# Reshaping a minibinder for a phenylacetic acid degradation protein

The target was a bacterial phenylacetic acid degradation protein.

Target sequence: MTADELNEFLGAHFPDFEGPLAIVESVDDMIAELRLPYSSKHLRPGGTISGAALMTLADTAMYATLLAMIGPVAMAVTTSLNINFLRKPAAADVIAKTRLIKLGKRLAVGEVSLYSEGHPEMVAHATVTYSIPVN

Starting binder sequence: SDIKNVFKYKMAFYKVAKKILSKGDDLDAYTLTVEISEKELDKLLKALKAQEKGDFKLKVSGDDFEETVTVTVQ

Here is the predicted structure of the unmutated complex.
């Protein structure tokens, strides 16, 4: 799927989702970049983007990158997510950089690096595992 | 093939994150793991194929705790 197809797909299903909405900026092979637009709804007291928003962005980024490679597979589900919160994120857009480490028949593993826009230091890093259904 | 049920499962990950990270945690020194067991995954996939609702257990682990959280797919 292209970035435009992914955004249309996510937009069609995410309006009923109470979590943060992300935009697919680019896809190229097993690599994708997503943006979580800044919203005051994602802030904690103290002015940092919430860990819940970062975790959800990481899962969405993995999902989008997987579907870019294999199409809109209905039964692709998260089985494991490990996230390291490394630095306090700024009150800015969050950039998610995703790379599939493994794309197998039944299993995909991806790595997601999260950045506050305009800041070079990684704020969070996630490893995400998906189950891919067998026909 | 009900994509809505998969997005309900994704909502569950967000709610788990909100529940665990809502207590004013410091986001520059924390590691979180959320996972589903093989048994619970098999149960989930069967329920999704049958378009049935269900409750599924996730294991949540942090730096100093481990809990089981039940998520509901409706």
């Amino acid at each position: 799927m292209t970035a435009d197809e992914l955004n249309e797909f996510l937009g069609a299903h995410f309006p009923d989702f109470e979590g943060p909405l992300a935009i697919v900026e680019s896809v190229d092979d097993m690599i994708a970049e997503l943006r979580l637009p800044y919203s005051s709804k994602h802030l904690r007291p103290g002015g940092t983007i919430s860990g819940a928003a970062l975790m959800t962005l990481a899962d969405t980024a993995m999902y989008a990158t997987l579907l870019a490679m294999i199409g809109p597979v209905a039964m692709a589900v998260t089985t494991s997510l490990n996230i390291n919160f490394l630095r306090k994120p700024a009150a800015a857009d969050v950039i998610a950089k995703t790379r599939l480490i493994k794309l197998g028949k039944r299993l995909a593993v991806g790595e997601v690096s999260l950045y506050s826009e305009g800041h070079p230091e990684m704020v969070a890093h996630a490893t995400v595992t998906y189950s891919i259904p067998v026909n | 093939s009900d994509i809505k049920n998969v997005f309900k499962y994704k909502m569950a990950f967000y709610k788990v994150a909100k529940k665990i990270l809502s207590k004013g945690d410091d986001l520059d020194a924390y590691t979180l793991t959320v996972e589903i067991s093989e048994k619970e995954l098999d149960k989930l996939l069967k329920a999704l194929k049958a378009q049935e609702k269900g409750d599924f257990k996730l294991k949540v682990s942090g730096d100093d705790f481990e809990e089981t959280v039940t998520v509901t797919v409706q």

All structures and changes in binding described here were predicted by computation, and none was measured.

## Round 1: aspartate 2 to valine, valine 34 to histidine

With Val2 and His34, the binder ranked higher and became the parent sequence. Asp2, in its first helix, had lacked a steady partner, whereas valine rested against the target's hydrophobic Met75. In the binder's first strand, His34 kept a backbone hydrogen bond to target Leu81 but lost contact with Met55. The new hydrophobic pairing plausibly drove the gain, though neither replacement was tried alone.

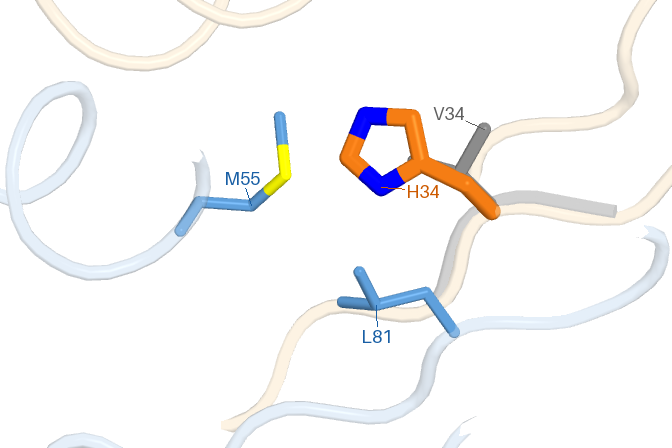
Valine 34 to histidine near target Met55 and Leu81, with the old side chain gray, the new one orange and target residues blue. Only one of the repeated predictions is pictured each time, with dashes for its possible hydrogen bonds; a bond that most other predictions lack is treated as absent in the text.

## Round 2: leucine 27 to tyrosine, leucine 41 to phenylalanine

The Tyr27 and Phe41 variant ranked lower than the parent sequence. In the binder's loop, Tyr27 added hydrogen bonds to the backbone of target Ile49, Ser50 and Gly51, while Phe41, in the second helix, reached target Val77. However, binder Asp28 lost contact with target Arg87 and Lys88, so the extra bulk may have displaced the loop.

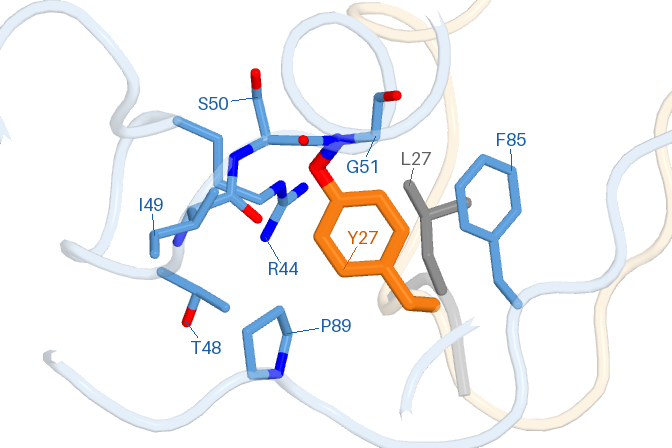
Leucine 27 to tyrosine near target Ile49, Ser50, Gly51 and Phe85.

## Round 3: glycine 24 to arginine, aspartate 26 to leucine, leucine 41 to phenylalanine

Together, Arg24, Leu26 and Phe41 ranked far lower. In the parent sequence, Gly24 had grazed target Arg44, Asp26 had formed a salt bridge with target Lys88, and Leu41 had touched target Thr79 and Ser131. The variant could not be placed reliably on the target, leaving no contacts to explain the drop.

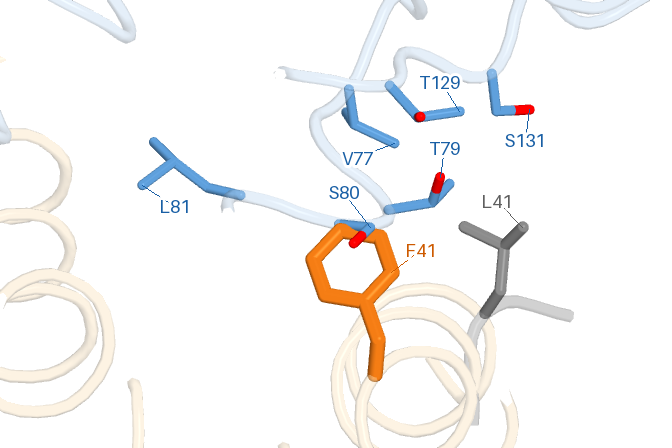
Leucine 41 to phenylalanine, overlaid on the parent's pose, near target Val77, Thr79 and Ser131.

## Round 4: lysine 10 to isoleucine, lysine 15 to arginine

The binder ranked far lower with Ile10 and Arg15 in its first helix. Lys10 had lain against target Tyr63 and hydrogen-bonded to Tyr130; the shorter, nonpolar isoleucine did neither. Arg15 gained a salt bridge with target Glu18, so losing the reach and polar tip of Lys10 seemed the likelier cause.

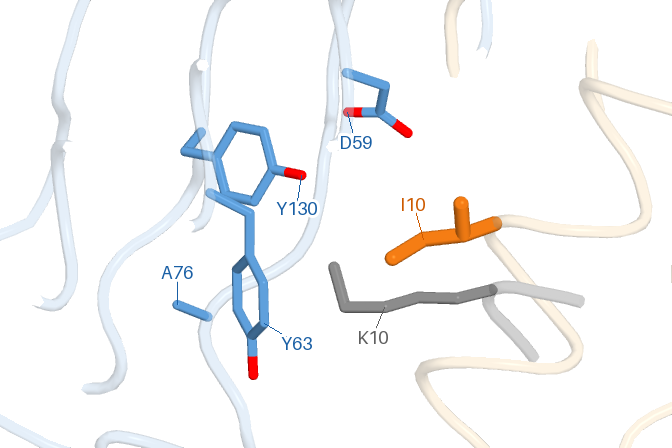
Lysine 10 to isoleucine among target Asp59, Tyr63, Ala76 and Tyr130.

## Round 5: glycine 24 to leucine

Leu24 alone ranked higher and was carried forward. Both glycine and leucine only brushed target Arg44, so the contacts did not explain the gain. Leucine may have helped by making the binder's loop less flexible.

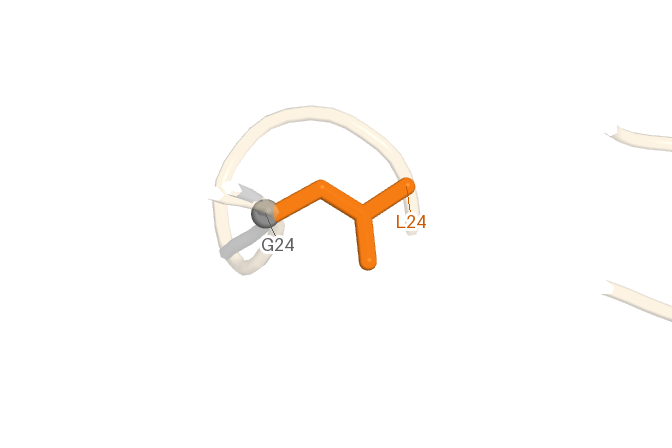
Glycine 24 to leucine, with no target residue near enough to draw.

## Round 6: aspartate 26 to tryptophan, tyrosine 30 to isoleucine, threonine 33 to asparagine

Trp26, Ile30 and Asn33 left the binder ranked lower than the new parent sequence. Trp26 traded a salt bridge for packing against target Arg44, Phe85 and Lys88, while both strand replacements kept their hydrogen bonds. Binder Leu27 and Asp28 lost contact with target Phe85 and Arg87 respectively, suggesting a disturbed loop.

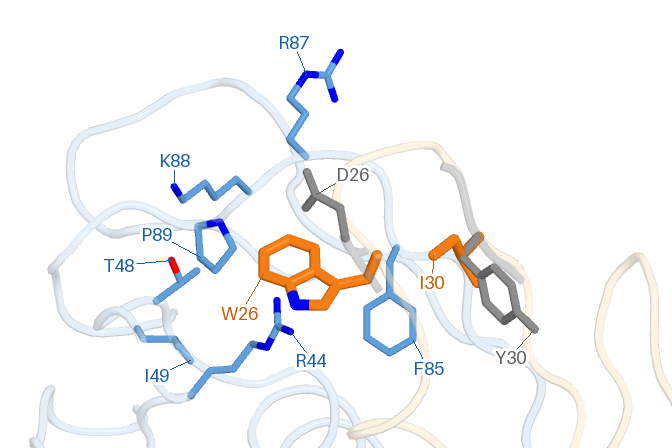
Aspartate 26 to tryptophan and tyrosine 30 to isoleucine near target Arg44, Phe85 and Lys88.

## Round 7: aspartate 26 to glutamate, leucine 41 to glutamine

Pairing Glu26 with Gln41 ranked far lower. Glutamate preserved the salt bridge to target Lys88, while glutamine still touched target Thr79 but lost Ser131. Putting a polar amide at a leucine's packing site was the more probable cost.

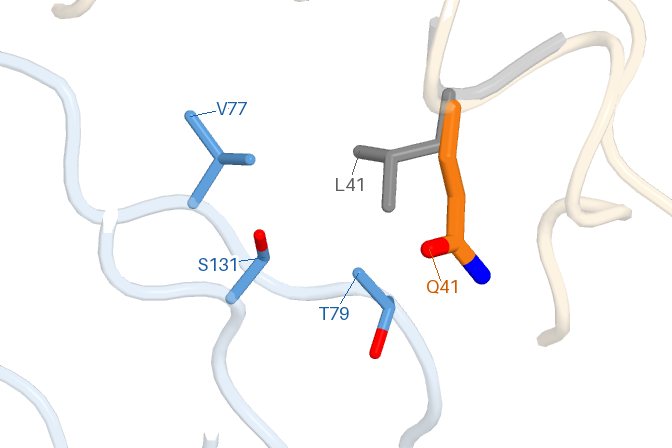
Leucine 41 to glutamine beside target Val77, Thr79 and Ser131.

## Round 8: methionine 11 to lysine, histidine 34 to valine, isoleucine 36 to methionine

The ranking hardly moved with Lys11, Val34 and Met36, and the parent sequence stayed. Lys11 retained target Pro15 and Phe17 but lost Phe14, and Met36 gave up packing against target Thr79. Both strand positions kept their backbone hydrogen bonds, which may explain the tolerance.

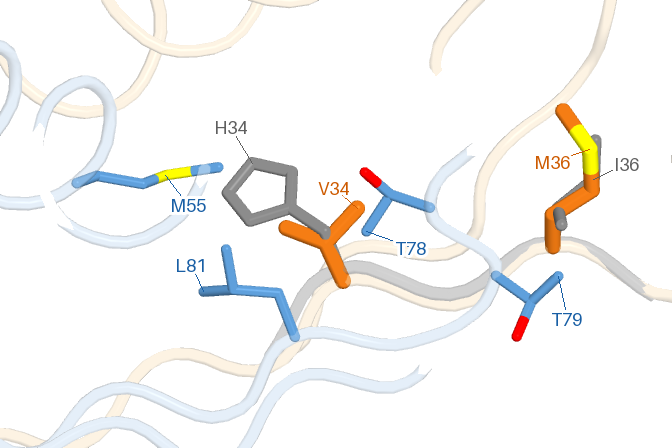
Histidine 34 to valine and isoleucine 36 to methionine along target Thr79 and Leu81.

## Round 9: aspartate 25 to phenylalanine, glutamate 35 to leucine, isoleucine 36 to tyrosine

A binder carrying Phe25, Leu35 and Tyr36 ranked far lower. Its position 25 remained at the fringe of target Arg44, but Leu35 loosened from target Ser80, and Tyr36 lost both the packing and the backbone hydrogen bond with target Thr79. This end of the strand appeared to peel away, although no single replacement could be blamed.

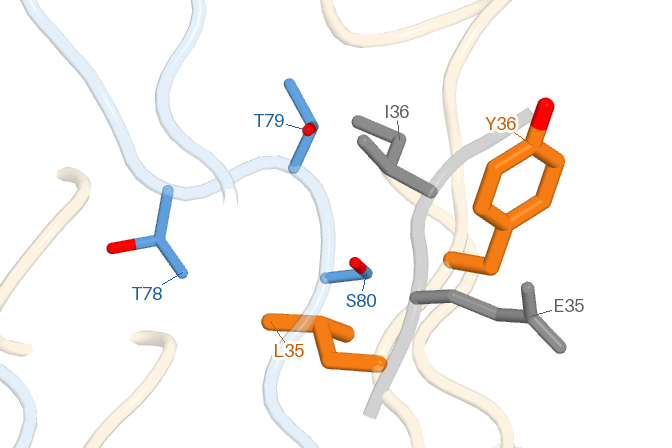
Glutamate 35 to leucine and isoleucine 36 to tyrosine beside target Thr78, Thr79 and Ser80.

## Round 10: serine 1 to aspartate, valine 60 to leucine, phenylalanine 65 to glycine

With Asp1, Leu60 and Gly65, the design ranked lower. None of these positions steadily touched the target before or after, so direct contacts offered no explanation. Glycine might have destabilized the binder's third strand.

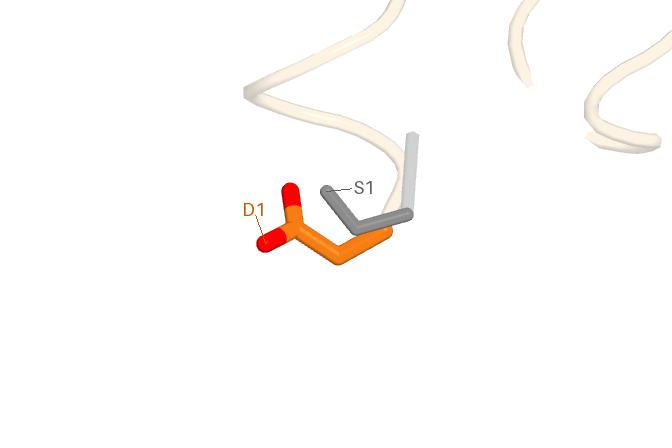
Serine 1 to aspartate, with no target residue close enough to show.

## Round 11: leucine 27 to tryptophan

On its own, Trp27 ranked lower. Leucine had touched target Phe85, and tryptophan added Arg44, Lys88 and Pro89. As in round 2, however, binder Asp28 parted from target Arg87 and Lys88. A large ring here seemed to gain contacts at its neighbor's expense.

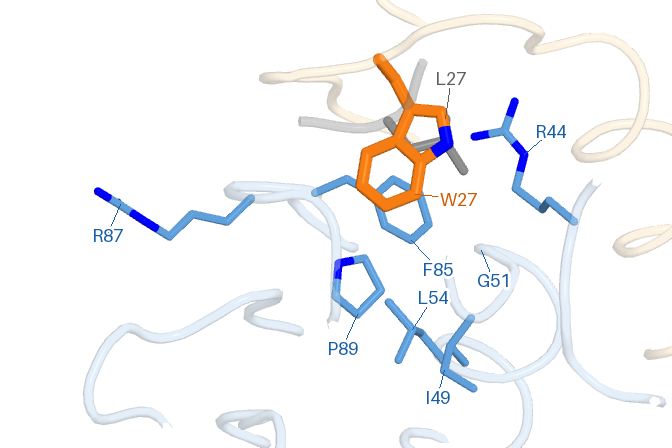
Leucine 27 to tryptophan among target Arg44, Phe85, Arg87 and Pro89.

## Round 12: serine 22 to aspartate

Asp22 ranked about level with the parent sequence and was not kept. Serine, at the end of the binder's first helix, had no steady partner. The variant gained a backbone hydrogen bond to target Arg44, apparently worth little.

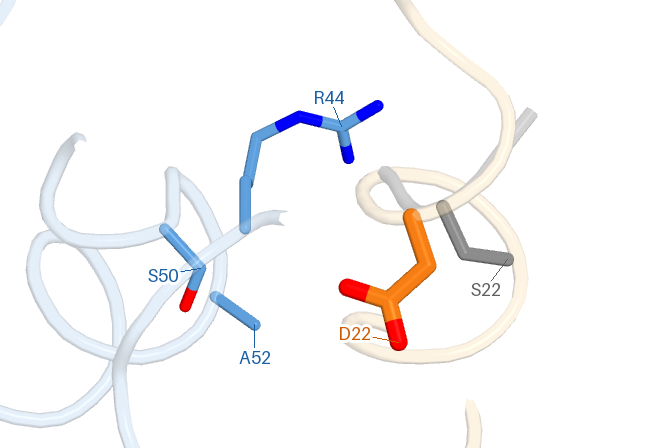
Serine 22 to aspartate near target Arg44, Ser50 and Ala52.

## Round 13: alanine 17 to methionine

Met17 left the ranking essentially unchanged, so the parent sequence stood. Like alanine, it sat against target Met55 from the first helix. The binder's strand gained packing with target Ile83 and Leu81, perhaps offset by binder Leu21 leaving target Gly51.

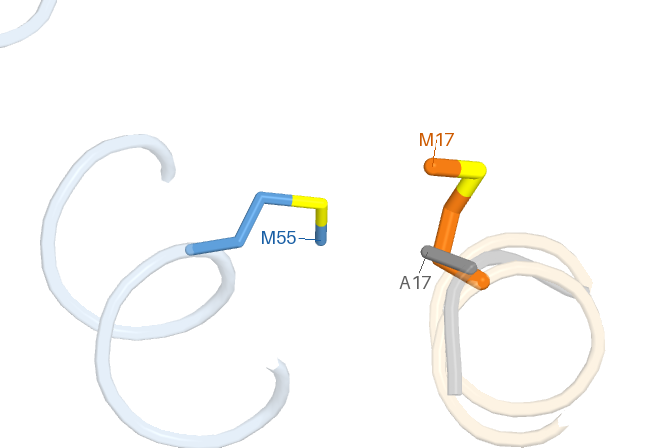
Alanine 17 to methionine beside target Met55.

## Round 14: valine 6 to isoleucine, methionine 11 to phenylalanine, leucine 32 to valine

The combination of Ile6, Phe11 and Val32 ranked lower. Ile6 kept target Ala74 and Met75, but Phe11 held only Phe17, losing Phe14 and Pro15. Val32 kept its backbone bond and touched target Phe85, while binder Ala17 and Leu21 lost target Met55 and Phe85 respectively. The first helix may have fitted less snugly.

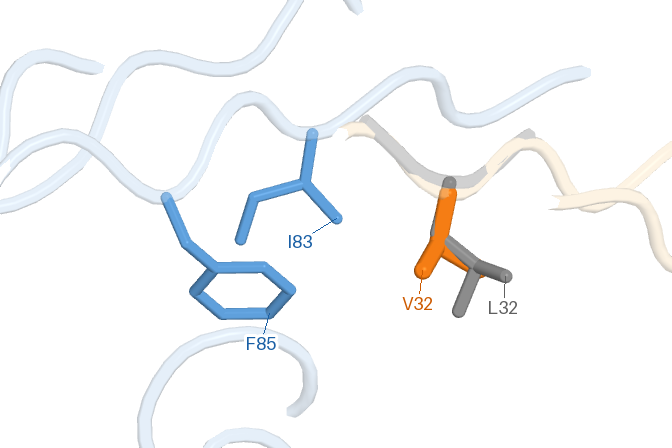
Leucine 32 to valine near target Ile83 and Phe85.

## Round 15: aspartate 26 to glycine

The Gly26 variant ranked about the same and was set aside. It removed the loop's salt bridge with target Lys88, suggesting that this charge pair was dispensable and strengthening the case against Gln41 in round 7.

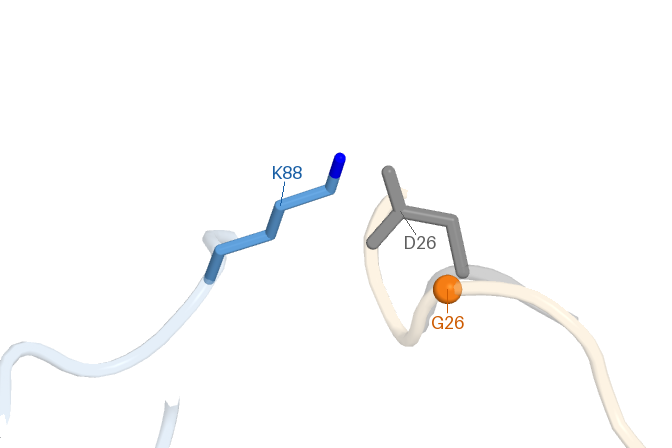
Aspartate 26 to glycine beside target Lys88.

## Round 16: lysine 10 to glutamine, phenylalanine 13 to tyrosine, alanine 17 to glycine

With Gln10, Tyr13 and Gly17, the binder ranked far lower. Gln10 hydrogen-bonded to target Asp59 and Thr78 but lost lysine's contacts with Phe14, Tyr63 and Tyr130. Binder positions 13 and 17 both loosened from target Met55. Lost packing and glycine's tendency to weaken helices could each have contributed.

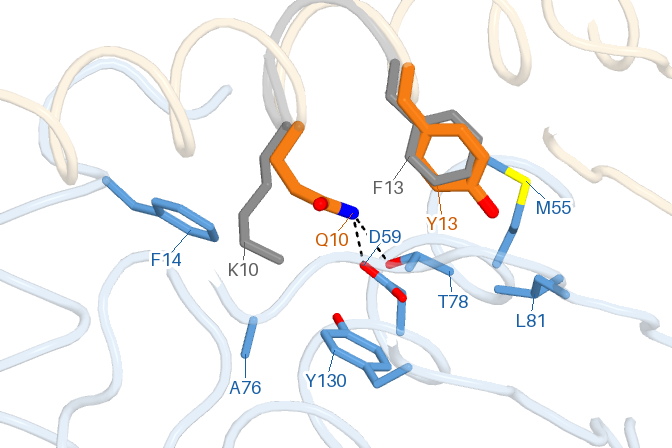
Lysine 10 to glutamine and phenylalanine 13 to tyrosine near target Met55, Asp59, Thr78 and Tyr130.

## Round 17: methionine 11 to lysine, histidine 34 to valine

Lys11 with Val34 ranked roughly even with the parent sequence, which was retained. Lys11 kept target Pro15 but lost Phe14 and Phe17, while Val34 preserved the backbone bond to target Leu81. The similar outcome in round 8 implied that Met36 had made little difference there.

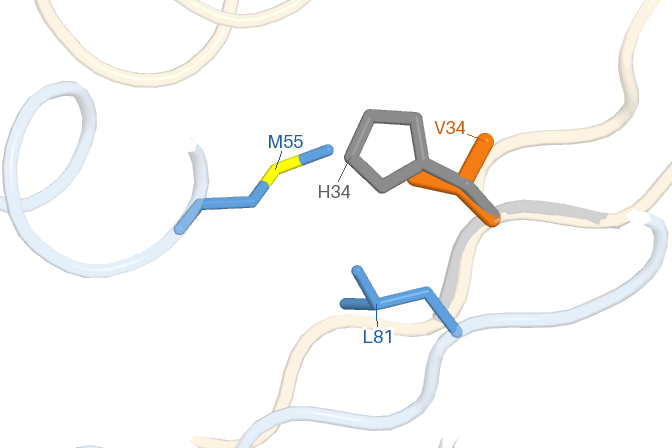
Histidine 34 to valine near target Met55 and Leu81.

## Round 18: alanine 17 to methionine, leucine 32 to phenylalanine, histidine 34 to valine

Combined, Met17, Phe32 and Val34 ranked higher, and all were kept. Met17 stayed against target Met55, while Phe32 and Val34 added packing to their backbone bonds with target Ile83 and Leu81. Binder Lys10 switched its hydrogen bond from target Tyr130 to the backbone of Ala76. Met17 and Val34 had appeared in neutral variants, pointing to Phe32, but the three may have worked together.

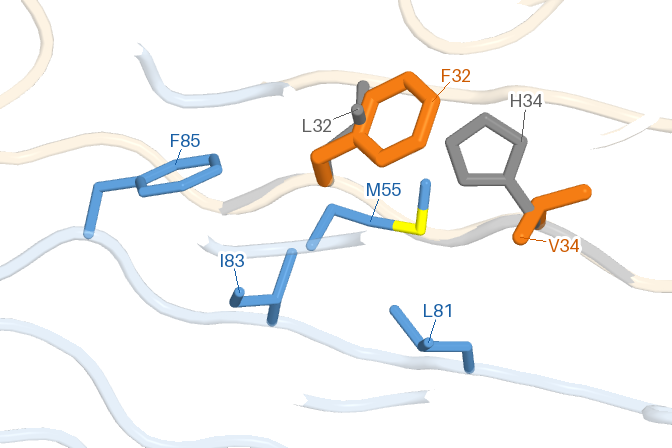
Leucine 32 to phenylalanine and histidine 34 to valine near target Met55, Leu81, Ile83 and Phe85.

## The resulting design

The round 18 design was the best overall and ranked far higher than the start in predicted binding. It carried aspartate 2 to valine, alanine 17 to methionine, glycine 24 to leucine and leucine 32 to phenylalanine, with position 34 back at valine.

Final binder sequence: SVIKNVFKYKMAFYKVMKKILSKLDDLDAYTFTVEISEKELDKLLKALKAQEKGDFKLKVSGDDFEETVTVTVQ

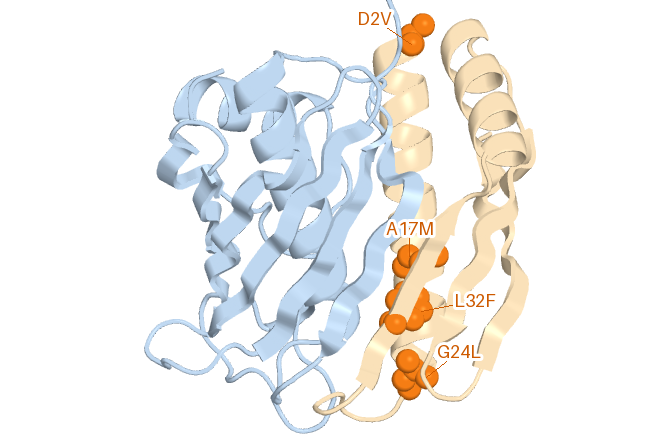
The whole final complex, with the target pale blue, the binder pale orange and side chains that differ from the start as orange spheres.

## What this target wants from a binder

The predictions favored a binder whose residues 29 to 36 paired, backbone to backbone, with target Phe85, Ile83, Leu81 and Thr79. Hydrophobic Phe32, Val34 and Ile36 added packing along this stretch.

Alongside it, they favored a largely hydrophobic helix: binder Val2 and Val6 against target Met75, Phe7 and Tyr14 around target Phe14, and Met17 and Leu21 against target Met55. Binder position 10 did best as lysine, which offered both packing and a hydrogen bond, while position 11 tolerated methionine or lysine. Leucine was preferred at binder positions 24, 27 and 41.

The predictions argued against large aromatics at binder position 27. With less certainty, because the replacements came in groups, they also disfavored shortening Lys10, replacing Leu41 with glutamine or phenylalanine, putting tyrosine at 36, and introducing glycine into a helix or strand. Extra contacts did not reliably improve predicted binding, especially when neighboring residues lost theirs.